# Designing a Minibinder for the Exposed Strand of an Endospore Appendage Protein

A protein strand with an open edge gives a binder an obvious handhold: line up a strand of its own and join the backbones by hydrogen bonds. Backbone pairing is not very selective, though, and it can slip along the strand. Side chains have to fix the position. Here they face a mixed surface, where oily and aromatic residues sit close to acidic ones, so a binder must bury greasy groups in some places and offer positive charge in others.

The target is an endospore appendages core domain-containing protein from Alkalibacillus. The binder is a 94-residue minibinder. Every structure and every binding outcome described here was computed; none was measured in a laboratory.

Target sequence: MSSSCSKRGNFNLEPFIIESSFCGNWSYPCTEAETRRLLWENGNESGTPSSNNSVEQVGGTITVNYISGCANSLIVIVTDSDEQEHTFEISAPVGPSVTNQTGNAVSKTFASVERVEIVCQDESLSGSCYGKYCIDVNYLRVWDSFD

Starting binder sequence: SEMWASPIVRFPDKDGNRRIIDILAVQFEENGKTRYHIVAKVDGKIFFESASSLTKEEYEEALKELAELADKVMEKYGIPDFNYGEIIKKFFSQ

Co-folded model of the target and the binder:
Amino acid sequence: MSSSCSKRGNFNLEPFIIESSFCGNWSYPCTEAETRRLLWENGNESGTPSSNNSVEQVGGTITVNYISGCANSLIVIVTDSDEQEHTFEISAPVGPSVTNQTGNAVSKTFASVERVEIVCQDESLSGSCYGKYCIDVNYLRVWDSFD
Amino acid sequence: SEMWASPIVRFPDKDGNRRIIDILAVQFEENGKTRYHIVAKVDGKIFFESASSLTKEEYEEALKELAELADKVMEKYGIPDFNYGEIIKKFFSQ
């Protein structure tokens, strides 16, 4: 039998979601093909799952947009909390880069996201690939009933 | 060209009101040297802004100050120990 009283009266101790979004642009020199480039790495370490103040990811969506560049395709590598790697490919967009800012975007959702990297496989003597990314991760929290 | 990154955190406060912390960091070239600028807002109001053109060392110091302030902002709204400051520092350290 739990107390219904709290600092805010009968406030419910239901869990809630903290939403986070990490967006930016990226570039990749085609002279460095086959080298992994880090876009994002999880900086929030989970506490003990049974503790009062644990922080755990409850899902993550990775969106990468390849806008223009010298490579025919871009590989995105997503590493989860079990250190398993997942990859997906984004084809180069068709059309002039100056007047078409749409690019080709791929979104994938994972149970957890520890690290996101990109790789261009098509080496070239010059030029770079450009685009944008967003990494949307959610964390589960519970209100502190004693504050 | 400029490099930019914009972490955003959305969360309810203890009264159920949605709060948004938005940080924008920009890296740019000025006379052949890499420079930085950071602005952070809570619900659209600036709580931290660096000088407009930081060196790398000044940027690292600003990130430390910002990280501490971001954690205090989250704690003020009822979410202690989320460790947002470490997320910010790690994200901007590449």

In the starting model, the binder's first strand ran along target residues 16 to 25, with backbone hydrogen bonds to the target's Glu19, Ser21, Cys23 and Asn25. Its second helix and the loop before it covered a neighboring patch that included the target's Phe22, Trp40, Glu41, Tyr133 and Tyr139. Each step below changed the current lead, meaning the best design so far.

## 1. Asp13Met

This mutation, near the end of the binder's first strand, came out behind in the prediction, and the starting design remained the current lead. Asp13 had made no steady contact with the target. Met13 packed against the target's Pro15, Phe16 and Ile17, but the binder shifted. New backbone pairing appeared at the target's Ile17, while the pairing at Ser21 was lost, along with Pro7's packing on Phe22. The oily side chain probably gained its local contacts at the expense of better ones elsewhere.

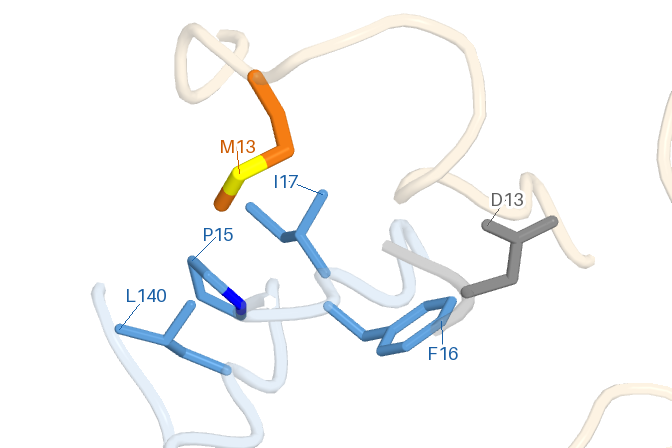
Asp13Met in the binder, with the old side chain in gray, the new one in orange and the target's Pro15, Phe16, Ile17 and Leu140 in blue. Throughout, dashed lines are the polar contacts of just the one model drawn; the text counts only contacts that most of the models share.

## 2. Phe82Trp with Asn83His

This pair of loop mutations fell far behind the current lead in the prediction and was dropped. Phe82 had packed on the target's Ile18, Val55 and Tyr139, and its backbone had bonded to Asn44. Asn83 had made no steady contact. With both changed, the model no longer settled on a reliable placement, so the new contacts cannot be read. The bulkier tryptophan may have fitted poorly, but the two mutations were not separated.

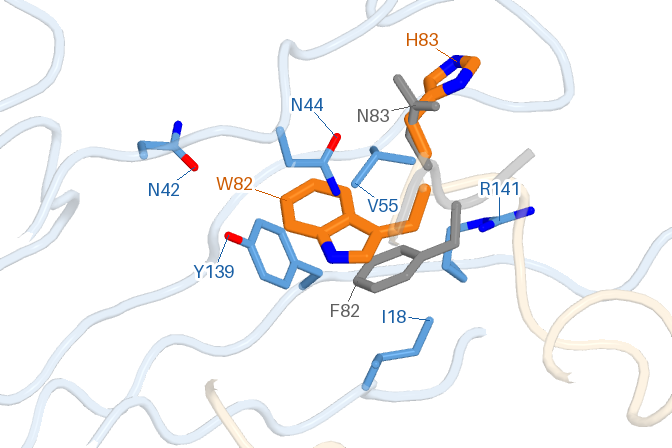
Phe82Trp and Asn83His in the binder, near the target's Ile18, Asn44, Val55 and Tyr139.

## 3. Ile87Asn

Position 87 lies on the binder's second helix, and this mutation came out far behind in the prediction. The current lead was unchanged. Ile87 had packed on the target's Phe22, Gly43 and Asn44. Asparagine is polar, and it likely made a poor replacement for an oily side chain resting against Phe22. The predicted binding position became uncertain.

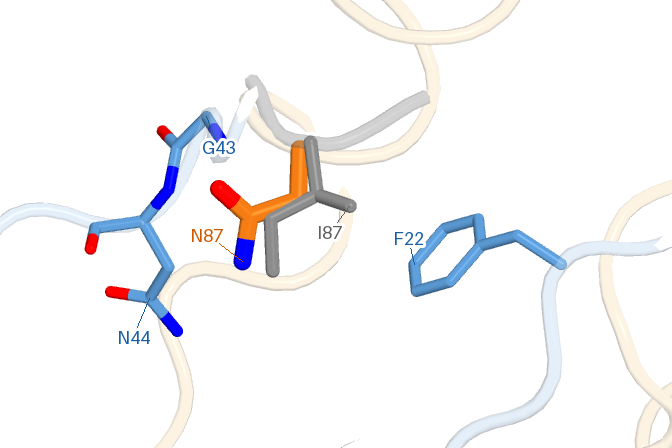
Ile87Asn on the binder's second helix, with the target's Phe22, Gly43 and Asn44.

## 4. Asp13Leu

A second mutation at position 13 was predicted to be far worse than the current lead, which stayed in place. The original aspartate touched nothing steadily, so no direct contact was there to lose. As with methionine, an oily side chain had replaced a charged one beside a greasy part of the target, and that may have favored competing placements. This time no dependable placement emerged at all.

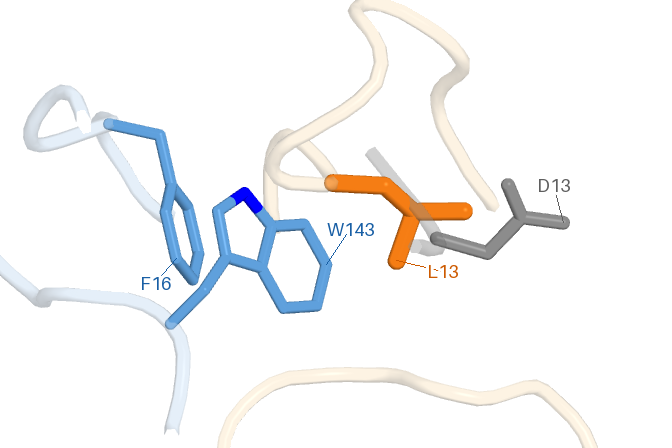
Asp13Leu in the binder, with the target's Phe16 and Trp143.

## 5. Phe11Arg

In the prediction this first-strand mutation lagged far behind, and it was not carried forward. The binder's Phe11 had packed on the target's Ile18. Arginine is long and charged, so it probably could not replace that oily contact. The model lost its clear binding position.

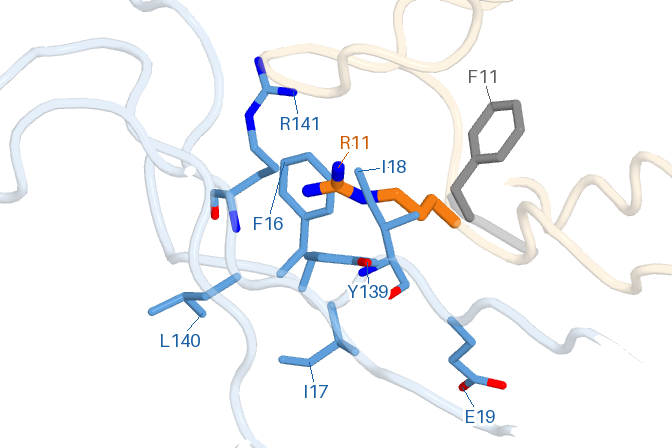
Phe11Arg on the binder's first strand, near the target's Ile18, Glu19 and Tyr139.

## 6. Phe91His

This mutation on the second helix came out far behind in the prediction, leaving the current lead as it was. Phe91 had packed against three aromatic residues of the target: Phe22, Trp40 and Tyr133. Histidine is also aromatic, but it is smaller and more polar, which may have made it a weak substitute in such greasy company. No trustworthy arrangement of the two proteins remained.

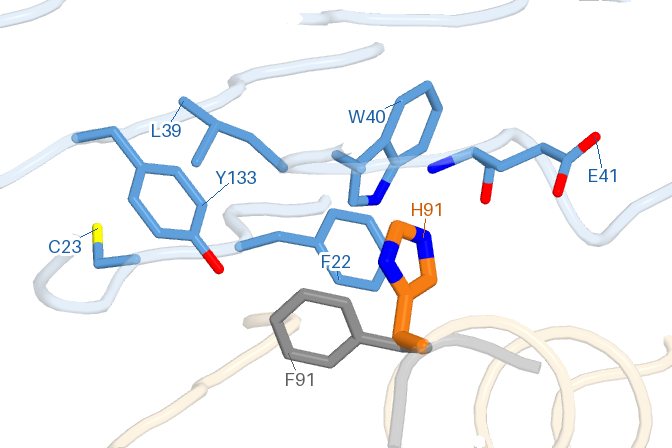
Phe91His on the binder's second helix, with the target's Phe22, Trp40 and Tyr133.

## 7. Phe82Arg with Phe91Asp

Together, these mutations were predicted to be far worse than the current lead, and neither was kept. They replaced two aromatic anchors with charged residues, one facing the target's Ile18, Val55 and Tyr139, the other facing Phe22, Trp40 and Tyr133. Charge is a likely poor match for both patches. The modelled placement became unreliable, and this step alone could not show which mutation did more harm.

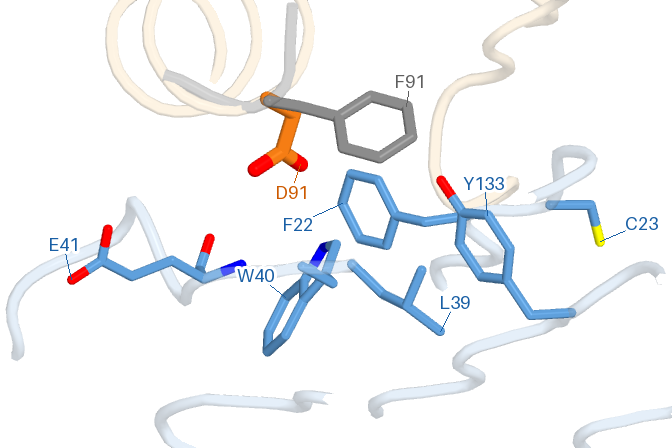
Phe91Asp on the binder's second helix, with the target's Phe22, Trp40 and Tyr133.

## 8. Lys14Gln with Asp81Asn

This pair, which removed one positive and one negative charge from the binder's loops, came out far behind in the prediction. The current lead stood. Lys14 had only grazed the target's Phe11, and Asp81 had made slight contact with Asn53 and Arg141. Such light contacts do not explain so large a drop, and the two mutations were never tested apart. The variant had no well-defined binding position.

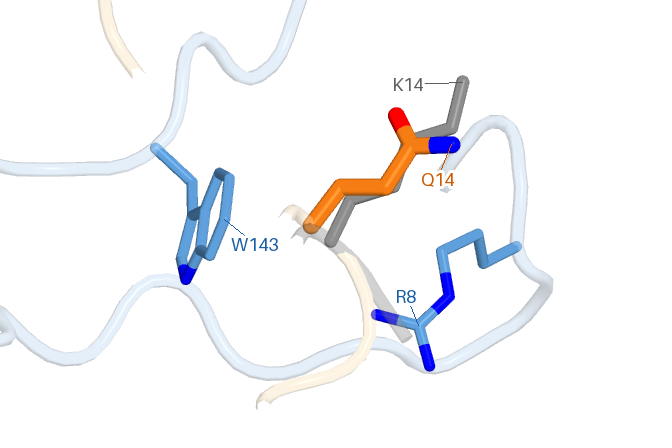
Lys14Gln in the binder, with the target's Arg8 and Trp143.

## 9. Gln94Asn

At the binder's last residue, this mutation came out far ahead in the prediction and became the current lead. Gln94 had only brushed the target's Leu38, whereas Asn94 packed on it. At the other end of the binder, Met3 now packed on the target's Trp26. The shorter side chain may have sat more closely against Leu38, but these modest gains do not account for the size of the improvement.

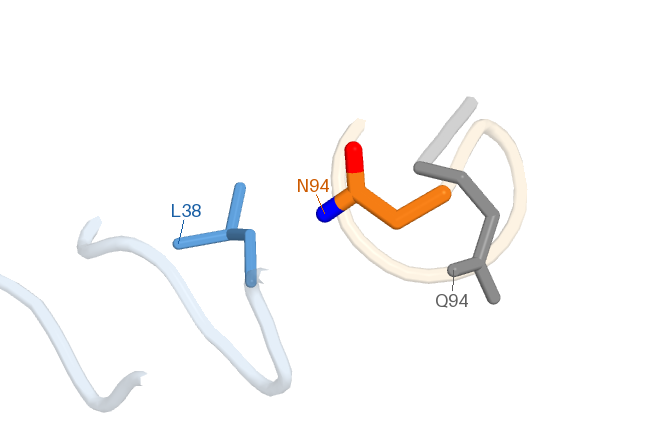
Gln94Asn at the end of the binder, beside the target's Leu38.

## 10. Phe82Arg

Tested alone on the new lead, this mutation was predicted to be far worse, and it was discarded. Phe82 still packed on the target's Ile18, Val55 and Tyr139 before the change. Replacing it with arginine was enough by itself to leave the binder without a clear position, probably because a charged side chain suited that largely oily and aromatic pocket badly.

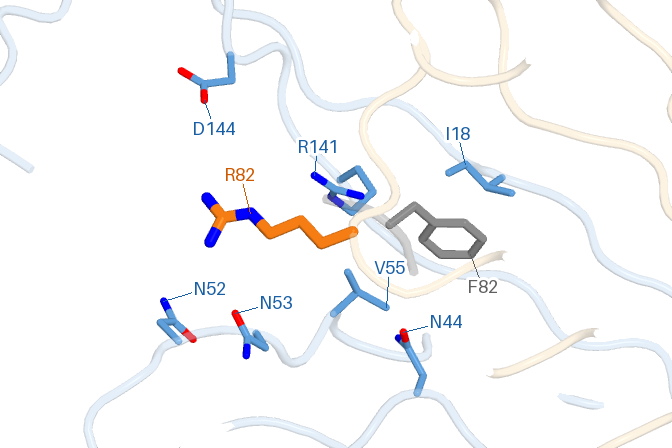
Phe82Arg in the binder's loop, near the target's Ile18, Val55 and Arg141.

## 11. Trp4Thr

This mutation near the start of the first strand came out far behind in the prediction, so the current lead kept its tryptophan. Trp4 had packed on the target's Cys23, Gly24, Asn25 and Lys132. Thr4 kept the backbone hydrogen bonds to Asn25 but lost the packing. The pose also shifted, and Lys90 lost its hydrogen bond to the backbone of the target's Asn42. Backbone pairing apparently could not make up for the lost bulk of the large aromatic ring.

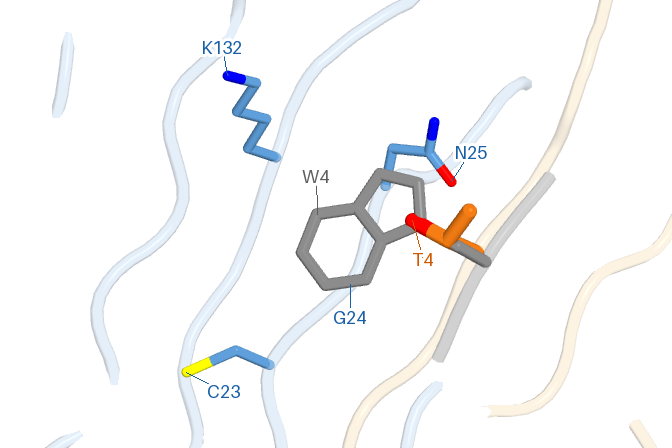
Trp4Thr on the binder's first strand, with the target's Cys23, Gly24, Asn25 and Lys132.

## 12. Asp15Arg with Lys90Arg

This pair came out ahead in the prediction, by a plain margin, and both mutations joined the current lead. Residue 15 made no steady contact before or after. At position 90, on the second helix, both lysine and arginine packed on the target's Glu41 and Gly43. Arg90 formed salt bridges with Glu41 and Glu45 while giving up Lys90's hydrogen bond to the backbone of Asn42. The stronger pairing with acidic residues may have helped, though the contribution of Asp15Arg remains unknown.

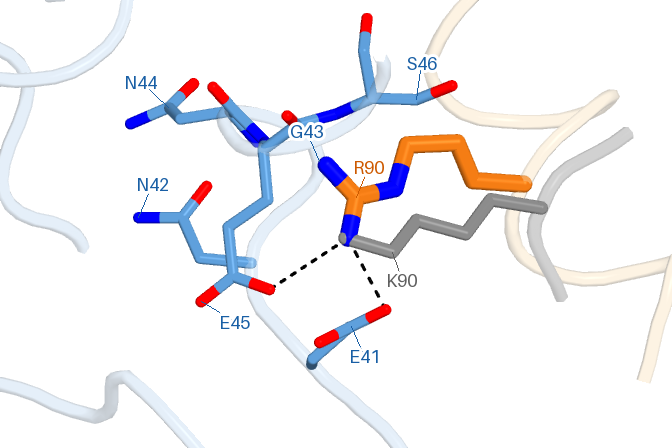
Lys90Arg on the binder's second helix, with the target's Glu41, Asn42, Gly43 and Glu45.

## 13. Arg10His

On the first strand, this mutation was predicted to be far worse than the current lead and was not kept. The backbone pairing with the target's Glu19 survived, and His10 even packed on that residue. Elsewhere, Ile79 gained packing on Ile18, and Arg90 gained a hydrogen bond to the backbone of Asn42. The listed contacts therefore do not explain the loss. Weaker positive charge beside Glu19 is one possible factor.

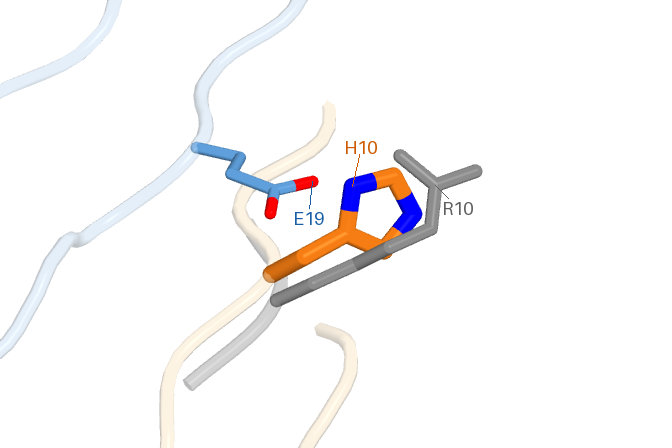
Arg10His on the binder's first strand, beside the target's Glu19.

## 14. Met3Leu with Phe82Ile

This combination fell far behind in the prediction, and the current lead was retained. Met3 had made only slight contact with the target's Asn25, while Phe82 had packed on Ile18 and Tyr139. Isoleucine is oily but smaller than phenylalanine and not aromatic, so it may have filled the site poorly. The placement was again unreliable, and the share due to Met3Leu is unknown.

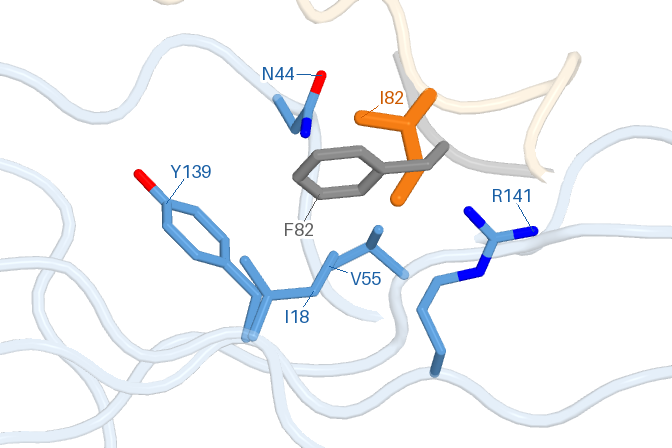
Phe82Ile in the binder's loop, with the target's Ile18, Val55 and Tyr139.

## 15. Pro7Ile

This first-strand mutation came out plainly ahead in the prediction and was carried forward in the current lead. Both Pro7 and Ile7 packed on the target's Phe22, so the contact list barely separates them. Isoleucine's larger oily side chain may have covered the aromatic ring better.

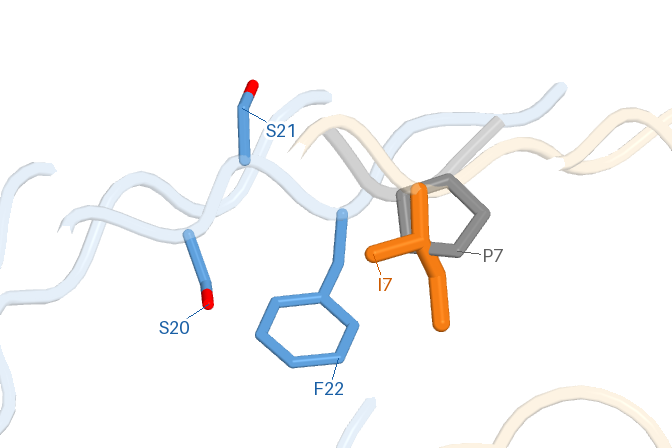
Pro7Ile on the binder's first strand, with the target's Ser20, Ser21 and Phe22.

## 16. Met3Gln with Ser6Lys

These two mutations came out level with the current lead in the prediction, so they were not adopted. Met3 had packed on the target's Asn25 and Trp26; Gln3 only skimmed Asn25 and Ser27. Residue 6 kept its backbone pairing with Cys23 as either serine or lysine. Trp4 gained packing on Lys132, while Val9 lost packing on Ser20 and Arg18 lost a salt bridge with Glu19. These gains and losses may have roughly balanced.

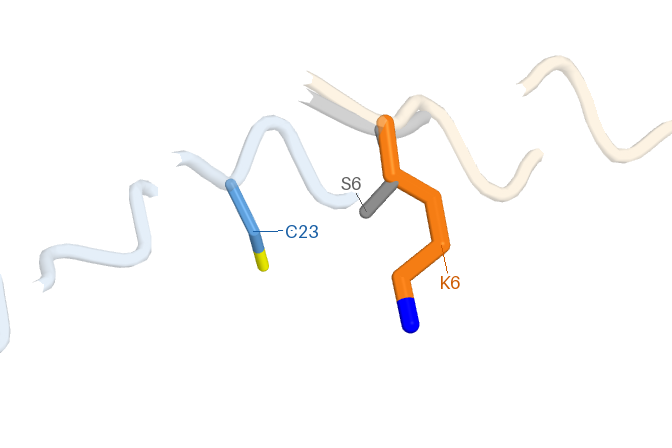
Ser6Lys on the binder's first strand, beside the target's Cys23.

## The final design

The best design was the lead from step 15, carrying Pro7Ile, Asp15Arg, Lys90Arg and Gln94Asn. It was predicted to be far better than the starting design, with a confidently modelled interface.

Final binder sequence: SEMWASIIVRFPDKRGNRRIIDILAVQFEENGKTRYHIVAKVDGKIFFESASSLTKEEYEEALKELAELADKVMEKYGIPDFNYGEIIKRFFSN

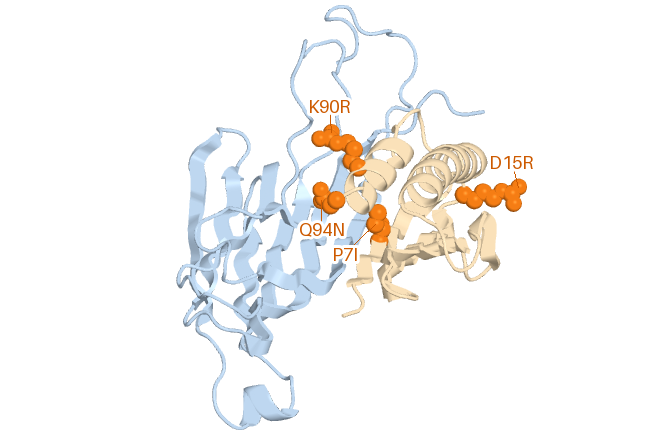
The whole final complex, with the target in pale blue, the binder in pale orange and the side chains that differ from the start shown as orange spheres.

## What this target wants from a binder

The predictions favor a strand paired along target residues 19 to 25 and held in place by side chains. Trp4 supplies aromatic bulk near Cys23 to Asn25, and Phe11 covers Ile18. Position 7 suits an oily residue over Phe22, with isoleucine favored over proline.

The second helix and its preceding loop need equal care. Phe91 belongs among Phe22, Trp40 and Tyr133, and Ile87 should stay oily. Phe82 is best kept: arginine failed there alone, while tryptophan and isoleucine failed only in combination with other mutations. At position 90, positive charge suits Glu41, and arginine may be the better choice, though it was tested alongside Asp15Arg. Asparagine is favored at position 94 for reasons the contacts leave largely open.

The predictions advise against oily residues at position 13, polar or charged replacements for the oily anchors, and histidine at position 10. Lys14 and Asp81 should not be neutralized together, although which one matters is unresolved. Positions 3 and 6 tolerated glutamine and lysine as a pair, without a predicted gain.